Side-chain requirements for a minibinder against a NERD domain-containing protein

The site on this NERD domain-containing protein from Gordonia polyisoprenivorans poses a problem of mixed chemistry. An exposed β-strand edge offers backbone hydrogen bonds, while beside it lies a largely hydrophobic surface bordered by charged residues. A binder has to pair with the first and cover the second using a single fold. The structures and outcomes described here are model predictions, and experiments might show different effects on binding.

The target sequence is: MDVSVTYPDGRLVIYQLKYYPEGMSGGFVGRRDKVKKSFVRAVKEQEPHEWVLVAPCSNFTTPEKGYIRRLPEAFTPAGKRRPTVGWMGRAELNQMLIDYPEVDRWLTLNHYRRTRQIFEQEQTAAQRLEC

The starting design, an 84-residue minibinder, is: MPELLFKYLEKLLQKLPSPEEYFVVIVALLPFYKAIKNGEDATVTFRMSDNKEVTVRVDDDDDDDEDEQLAKFLKKLAKALENQ

A model of the two together, with the target as the first chain:
């Protein structure tokens, strides 16, 4: 899944979404191949000016950032423009929520509405997530 | 304030069917709302699969307020997610 933003001057930014709360290291290092495949597809099909990996991990590690930085040089298809690259982990996502508090308010309001619906309906014991 | 996203993510994960669905909604909203707040004309596209996408234009001349524009985007996104 991705989110793309096209500006009037034709600049294209792609935010590549990966639900990787554990990141891409250790037992999760195989996730890097999936990131590469998404990068190659985005460049091949859309040729963005900027490609940003977005994941809900606490921080990308130095090796993970290095992998992301190397994607354009290592894997840009022949004849395609090399995008700039970046990343957004939890720290960057938190900063955006601070900068755009209306999104935060909307998320909070929808949580309240969902909680009220559950309370007014039969409460199920289902689906308490454990850490 | 750096913990706000993860505070709300943790609370909402108890109430949503999937943490991935919540993450998708947040990441879809932020670029869209950034364009609105900056007064930028932009086209924001969310792509779930090759054949399923939602596109919304941010127009600085739109008379709708920021909350209405956001609500319209969310409705389109929710419909796209339901039709998976």
């Amino acid at each position: 899944m991705d989110v793309s933003v096209t500006y009037p001057d034709g600049r294209l930014v792609i935010y590549q979404l990966k639900y990787y709360p554990e990141g891409m290291s250790g037992g999760f290092v195989g996730r890097r191949d999936k990131v590469k495949k998404s990068f190659v597809r985005a460049v091949k099909e859309q040729e963005p000016h900027e490609w940003v990996l977005v994941a809900p991990c606490s921080n990308f590690t130095t090796p993970e950032k290095g992998y992301i930085r190397r994607l354009p040089e290592a894997f840009t298809p022949a004849g395609k423009r090399r995008p700039t690259v970046g990343w957004m982990g939890r720290a960057e996502l938190n900063q955006m929520l601070i900068d755009y508090p209306e999104v935060d308010r909307w998320l909070t309001l929808n949580h309240y509405r969902r909680t009220r619906q559950i309370f007014e309906q039969e409460q199920t014991a289902a689906q308490r997530l454990e850490c | 304030m750096p913990e706000l996203l993860f505070k709300y993510l943790e609370k909402l994960l108890q109430k949503l069917p999937s943490p991935e669905e919540y993450f998708v909604v947040i990441v879809a909203l932020l670029p869209f709302y950034k364009a609105i707040k900056n007064g930028e004309d932009a086209t924001v596209t969310f792509r779930m699969s090759d054949n399923k996408e939602v596109t919304v234009r941010v127009d600085d001349d739109d008379d709708d307020d920021e909350d209405e524009q956001l609500a319209k985007f969310l409705k389109k996104l929710a419909k796209a997610l339901e039709n998976q």

In this design, binder helix 2 lies across the hydrophobic surface, strand 1 pairs with target D2, S4 and T6, and helix 3 meets target W106. Each variant is made from the best design so far, called the parent, and compared with it. Mutated residues always belong to the binder, and the residues they contact belong to the target.

The first variant combines L29V and R47V. L29, in helix 2, grazes V103 and L107, while R47 pairs its backbone with D2 and forms a salt bridge with E45, close to the like-charged R41. The variant is inferior by the score and has no reliable binding mode. Loss of the salt bridge may contribute, although the two mutations cannot be separated.

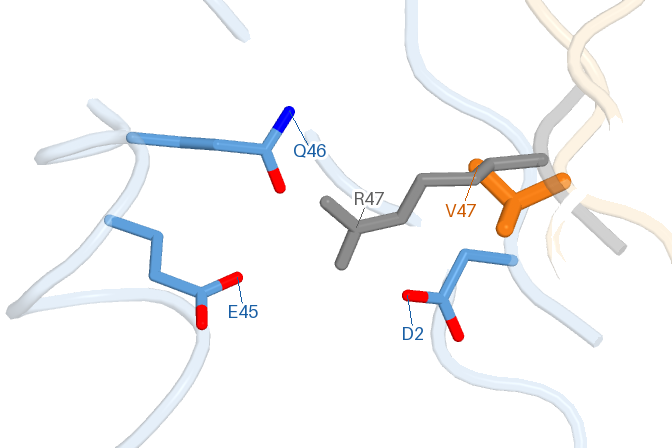
R47V beside target D2, E45 and Q46, with the old side chain in gray, the new one in orange and target residues in blue. These views use one predicted model apiece and draw its polar contacts as dashes; only those that persist from model to model count as bonds in the text.

A42N alters a strand residue that rests against Y7, and D67W a helix 3 residue without lasting target contact. By the score, the pair is far inferior, and the model cannot place the binder with confidence. Asparagine may suit the aromatic neighbour poorly, or tryptophan may disturb the binder's own fold.

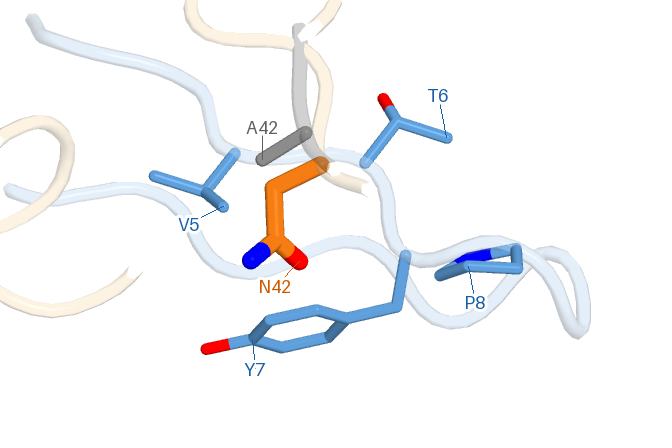
A42N with target V5, T6, Y7 and P8.

E20V and F23I both fall in helix 2. E20 touches Y19, and F23 sits among L17, Y19, V54, A55, P56 and L93. This variant is inferior by the score. V20 still meets Y19, but I23 reaches only P56, the binder shifts, and binder L30 leaves L97. A shorter, branched side chain probably cannot fill the space the ring occupies.

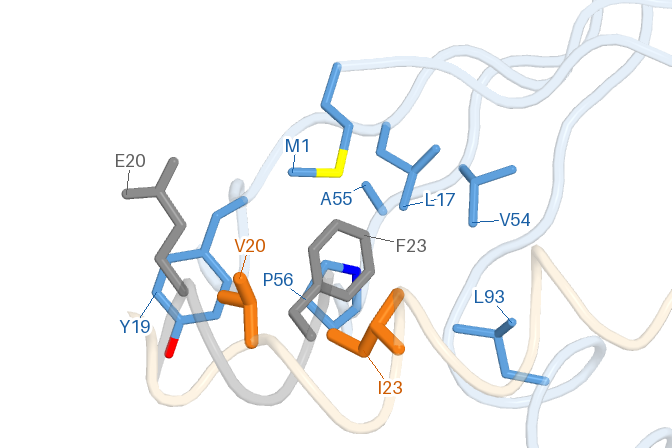
F23I and E20V with target M1, L17, Y19, V54, A55, P56 and L93.

F23K replaces the same well-enclosed ring and changes nothing else. The result is inferior by the score, with no dependable docking geometry. Lysine lacks the broad face of phenylalanine, and its charge would be costly to bury in this mostly nonpolar pocket.

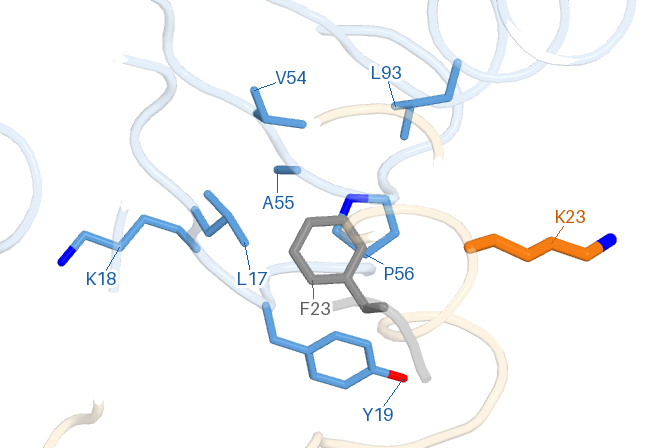
F23K overlaid on the parent's pose, with target L17, Y19, V54, P56 and L93.

Another variant carries F6I, L12W, K34Y and R47Q. F6 and L12, in helix 1, make no persistent target contact, K34 lies against Y100, and R47 engages D2 and E45. The combination proves far inferior by the score, and its placement is uncertain. The arginine's charge is again removed, but any of these mutations could be responsible.

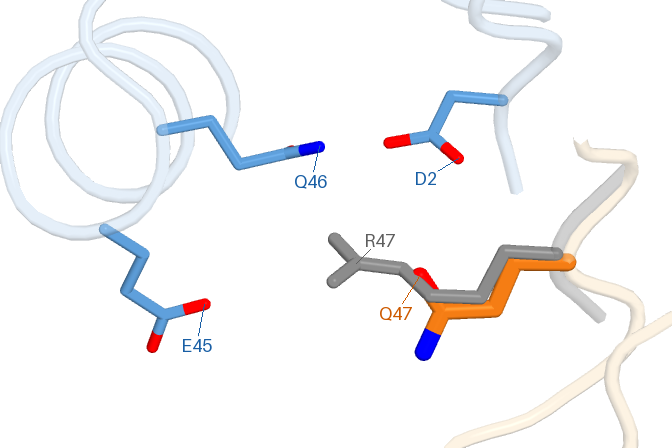
R47Q with target D2, E45 and Q46.

E20R, F23M, E40R and R47S together alter the contact of E20 with Y19, the pocket-filling F23, a loop residue that brushes Y7, and the salt bridge to E45. The score rates this variant inferior. No trustworthy complex emerges, perhaps because it gives up both the ring and the salt bridge while reversing two charges.

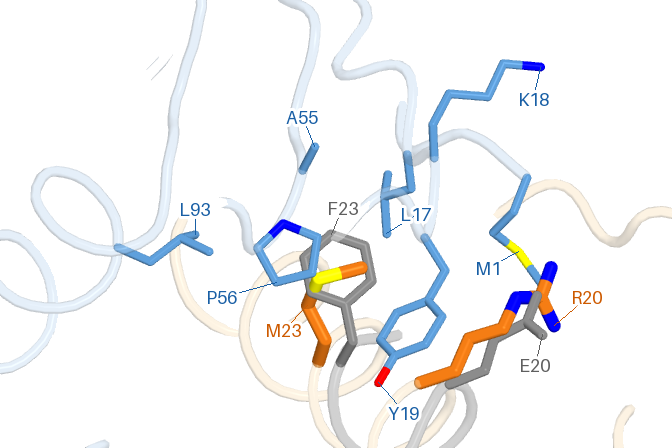
F23M and E20R with target M1, L17, Y19, P56 and L93.

F6I is next paired with V24G. F6 has no steady partner, whereas V24, in helix 2, rests on M1 and L17. This variant is superior by the score and becomes the parent. I6 now lies against R113, G24 only skims M1, V3 and L17, and binder E20 gains contact with M1. Isoleucine may give helix 1 a foothold, and glycine may let helix 2 settle differently, but neither can be credited alone.

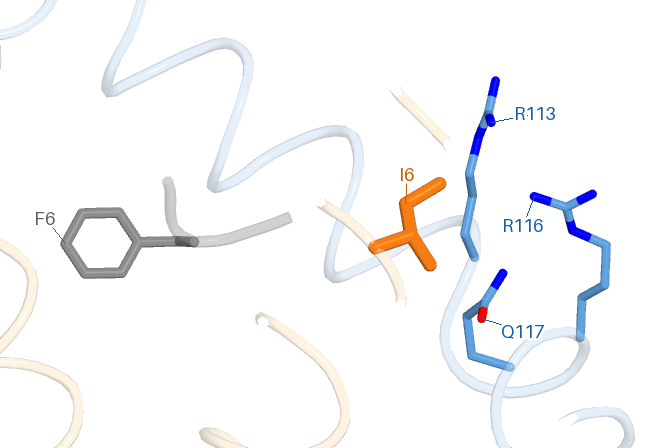
F6I with target R113, R116 and Q117, the old binder overlaid on the new pose.

E10T, E40D, V44A and L74H are then introduced together. E10 lightly touches R114 and Q117, E40 brushes Y7, V44 covers V5, and L74, in helix 3, lies against W106. The variant is far inferior by the score and cannot be docked reliably. Shrinking V44 and making L74 polar plausibly weaken two separate hydrophobic contacts.

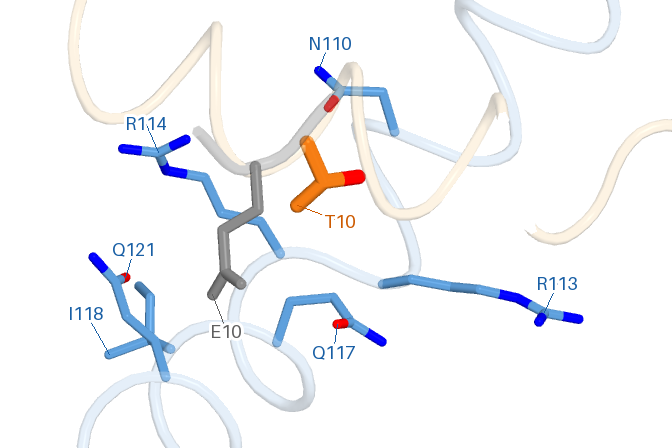
E10T overlaid on the parent's pose, with target N110, R113, R114 and Q117.

I6M, E10K and Q14W in helix 1 accompany L30M in helix 2. In the parent, I6 meets R113, E10 is near R114, Q14 has no regular partner, and L30 contacts M96, L97 and V103. By the score, the variant is inferior. M30 keeps the leucine's partners and M6 moves to L109, while K10 and W14 find none. Binder L13 and P19 gain contacts with H111 and I118, but binder E20 leaves M1 and Y22 loses a hydrogen bond to H111. A lysine near the target's arginines may be unfavorable.

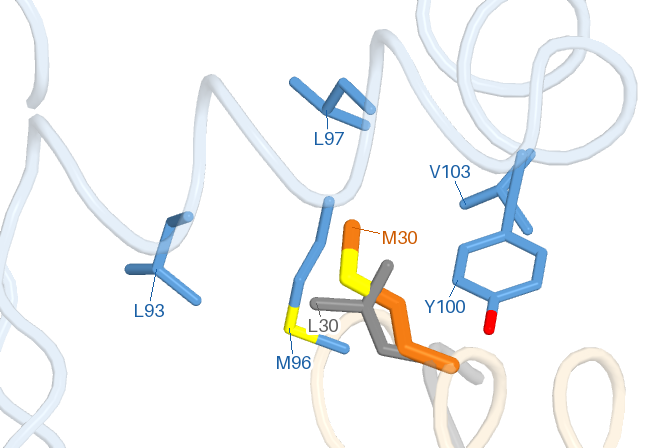
L30M with target L93, M96, L97, Y100 and V103.

L30F alone enlarges the residue that contacts M96, L97 and V103. It is about level with the parent by the score and is not retained. The ring keeps those partners and adds Y100, but binder I6 leaves R113 and Y22 loses its bond to H111. The patch seems to accommodate phenylalanine, with the local gain perhaps offset elsewhere.

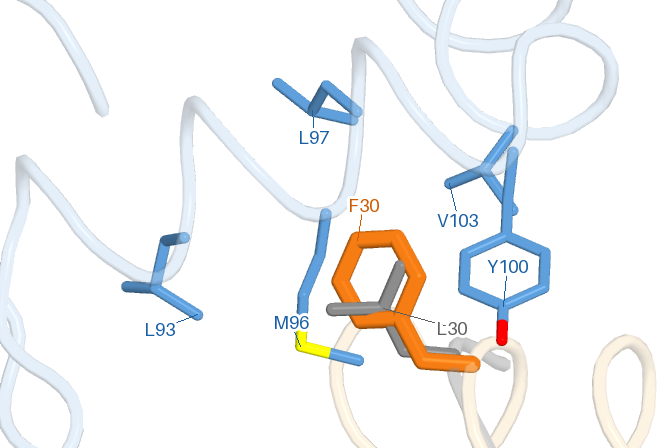
L30F with target L93, M96, L97, Y100 and V103.

The next variant contains L29Y, R47M, M48Q and L74E. L29 touches V103, R47 now makes its salt bridge with D2, M48 grazes M1, and L74 rests on W106. The outcome is far inferior by the score, without a credible bound arrangement. Removing the arginine and placing a carboxylate beside tryptophan are both plausible causes, echoing earlier substitutions at these positions.

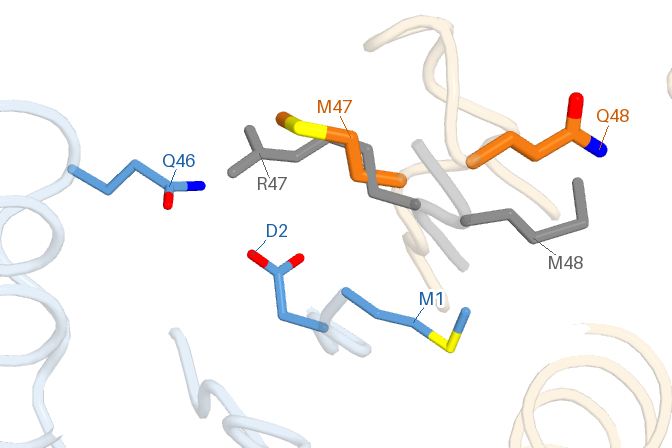
R47M and M48Q overlaid on the parent's pose, with target M1, D2 and Q46.

L12E changes a helix 1 residue that does not steadily touch the target, and V44Y changes the strand residue covering V5. This pair is far inferior by the score, and the model settles on no clear complex. With the earlier alanine variant, it suggests that position 44 prefers a valine-sized side chain, although a charge at position 12 could also destabilize the binder.

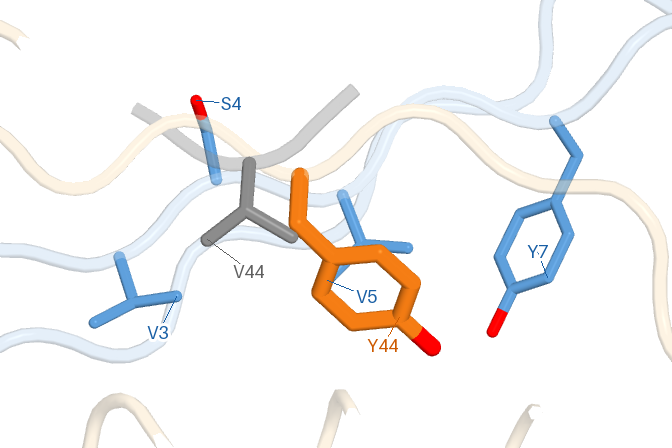
V44Y with target V3, S4, V5 and Y7.

K7Q, F23W, T45I and M48T follow. K7 has no stable contact, F23 in this parent meets V54, A55, P56 and L93, T45 pairs with the backbone of S4, and M48 skims M1. The score places the variant as inferior. Contacts at positions 7, 45 and 48 are unchanged, but W23 exchanges V54 and A55 for Y19. Binder Y22 trades its bond to H111 for contact with R114, and binder I6 and L29 lose their partners. Tryptophan may be too large to seat as phenylalanine does.

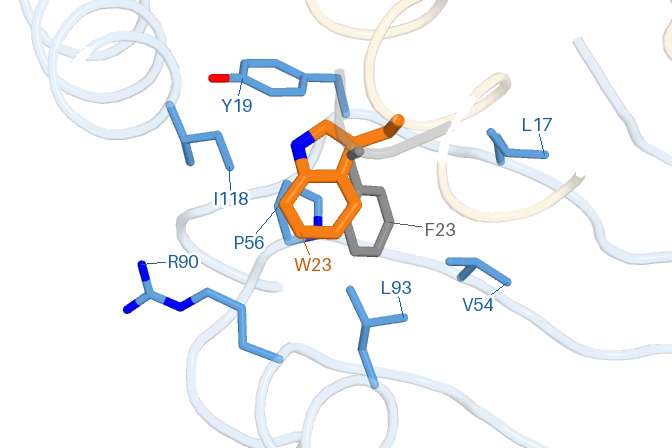
F23W with target L17, Y19, V54, P56 and L93.

I6L, K7Y, L29N and D41S affect residues that touch, respectively, R113, nothing consistently, V103 and P8. The variant is inferior by the score. L6 moves to L109, Y7 finds no partner, and N29 and S41 keep their neighbours. The binder shifts, so that its Y33 gains Y100 while its L70 leaves W106 and its Y22 loses the bond to H111. These contacts do not single out a cause.

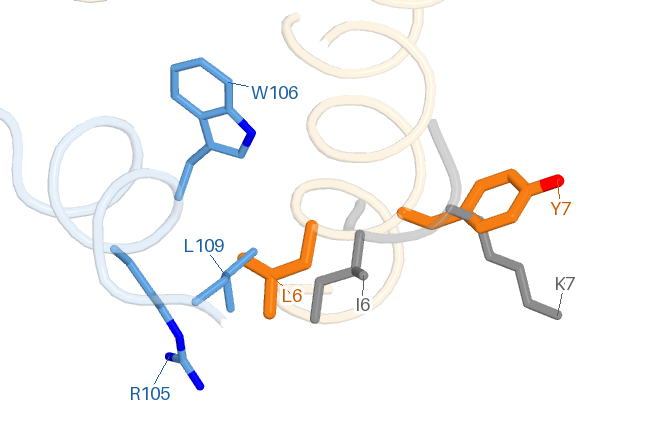
I6L and K7Y with target R105, W106 and L109, the old binder overlaid on the new pose.

P31K replaces a proline within helix 2 that contacts V5 and Y15. The mutation is superior by the score and is carried forward. K31 lies against V3, Y15 and M96, and binder Y33 and K34 gain Y100 and M96, although binder E20, Y22 and A28 each lose a contact. Lysine probably helps by restoring a backbone NH to the helix and by offering a long aliphatic stem for packing. It forms no salt bridge.

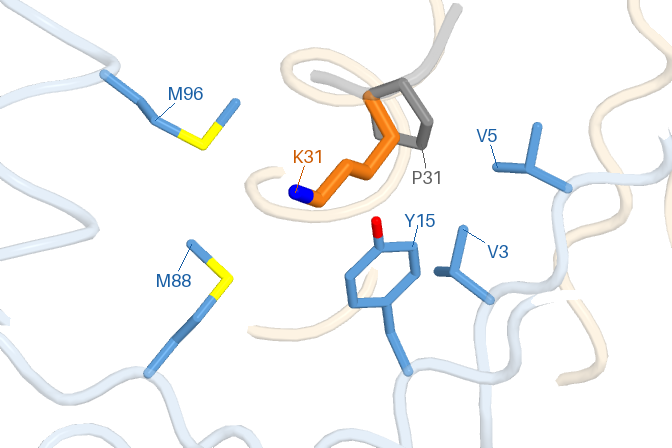
P31K with target V3, V5, Y15, M88 and M96.

L9V, E10D, I26M and L70M are made on this new parent. L9 contacts W106 and N110, E10 brushes N110, I26 rests on L107, and L70 touches W106. By the score, the variant is superior, and it becomes the parent. V9 keeps both partners, D10 forms a salt bridge with R113, and M26 reaches L129 as well as L107, while M70 loses steady contact. Binder L13 gains a backbone hydrogen bond to R114 and binder E20 regains M1, but binder D50 loses a salt bridge with R41. The new ion pair and the reach of methionine are likely contributors, though neither is isolated.

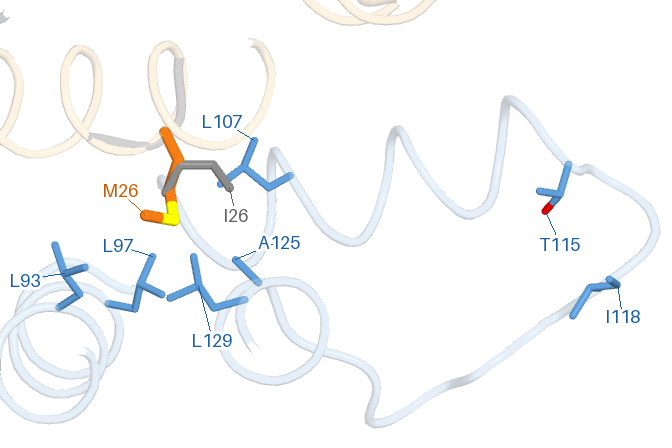
I26M with target L93, L97, L107, A125 and L129.

E20D shortens the acidic residue lying against M1 and Y19. The score is essentially unchanged, and the parent stays. D20 keeps both partners, which suggests that length matters little here. Binder I6 loses L109 and R113, and binder L13 its bond to R114, without evident cost.

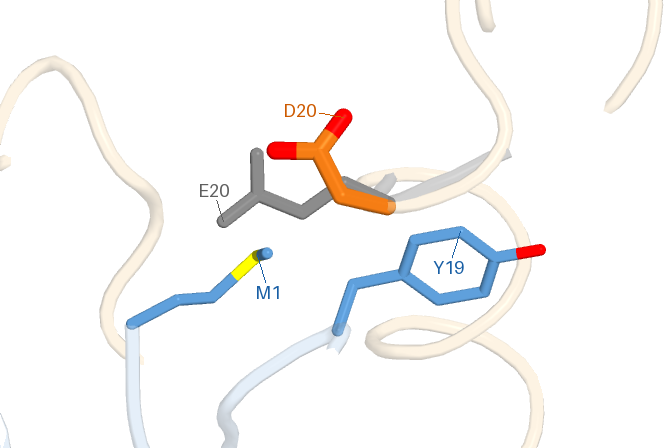
E20D with target M1 and Y19.

F46Q replaces the strand phenylalanine that covers M1 and V3. This single mutation is inferior by the score. Q46 retains only V3, and although binder L29 gains L107, binder D10, E20 and K31 lose their contacts with R113, M1 and V3. A polar amide is probably a poor cover for the nonpolar side chains at the target's N-terminus.

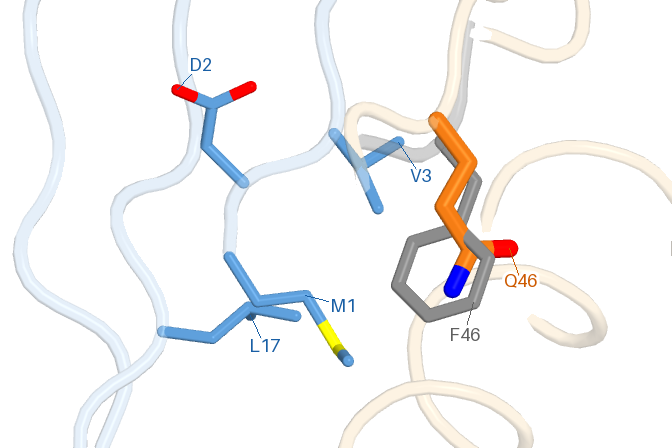
F46Q with target M1, D2, V3 and L17.

L30W, K31V, Y33K and K37Y all lie in helix 2. L30 contacts M96, L97 and V103, and K31 contacts V3, Y15 and M96. Y33 rests against Y100 and V103 and hydrogen-bonds to E102, while K37 touches Y100. The variant is inferior by the score. W30 leaves L97 and V103 for Y15, M88 and Y100, V31 loses M96, K33 keeps only V103, and Y37 stays on Y100. Binder F23 also loses L93, and binder I6 and L13 each lose a contact. An oversized residue at position 30 and the loss of the tyrosine's hydrogen bond may both contribute.

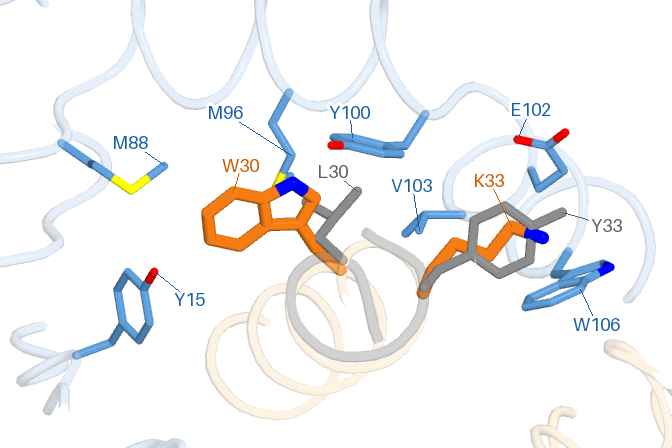
L30W and Y33K with target Y15, M88, M96, Y100, E102 and V103.

The best design overall carries F6I, L9V, E10D, V24G, I26M, P31K and L70M. It is far superior to the starting design by the score, and its interface is predicted with confidence.

Its sequence is: MPELLIKYVDKLLQKLPSPEEYFGVMVALLKFYKAIKNGEDATVTFRMSDNKEVTVRVDDDDDDDEDEQMAKFLKKLAKALENQ

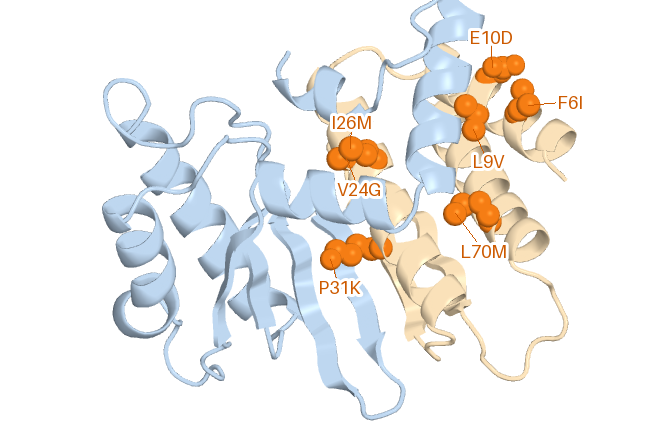
The final complex, with the target in pale blue, the binder in pale orange and side chains that differ from the start as orange spheres.

The predictions favor a binder whose helix 2 fills the hydrophobic surface with side chains of well-matched size. Position 23 is best served by phenylalanine, set among target L17, Y19, V54, A55, P56, L93 and L129. Position 30 accepts leucine or phenylalanine against M96, L97 and V103, and lysine is preferred to proline at position 31. The favored design also has methionine at 26, reaching L107 and L129, and tyrosine at 33, bonded to E102. Position 20 accepts either acidic residue.

Along the strand, the predictions favor backbone pairing with target D2, S4 and T6, and phenylalanine at position 46 over M1 and V3. On helix 1, they favor aliphatic residues at positions 6 and 9 and an aspartate at 10 facing R113, though these come from combined mutations. Valine at 44, leucine at 74 and arginine at 47, near target D2 and E45, appear worth keeping, but none is tested alone. The changes most clearly disfavored by the predictions put a charged or polar side chain in place of binder F23 or F46, and tryptophan at position 23 or 30 also warrants caution.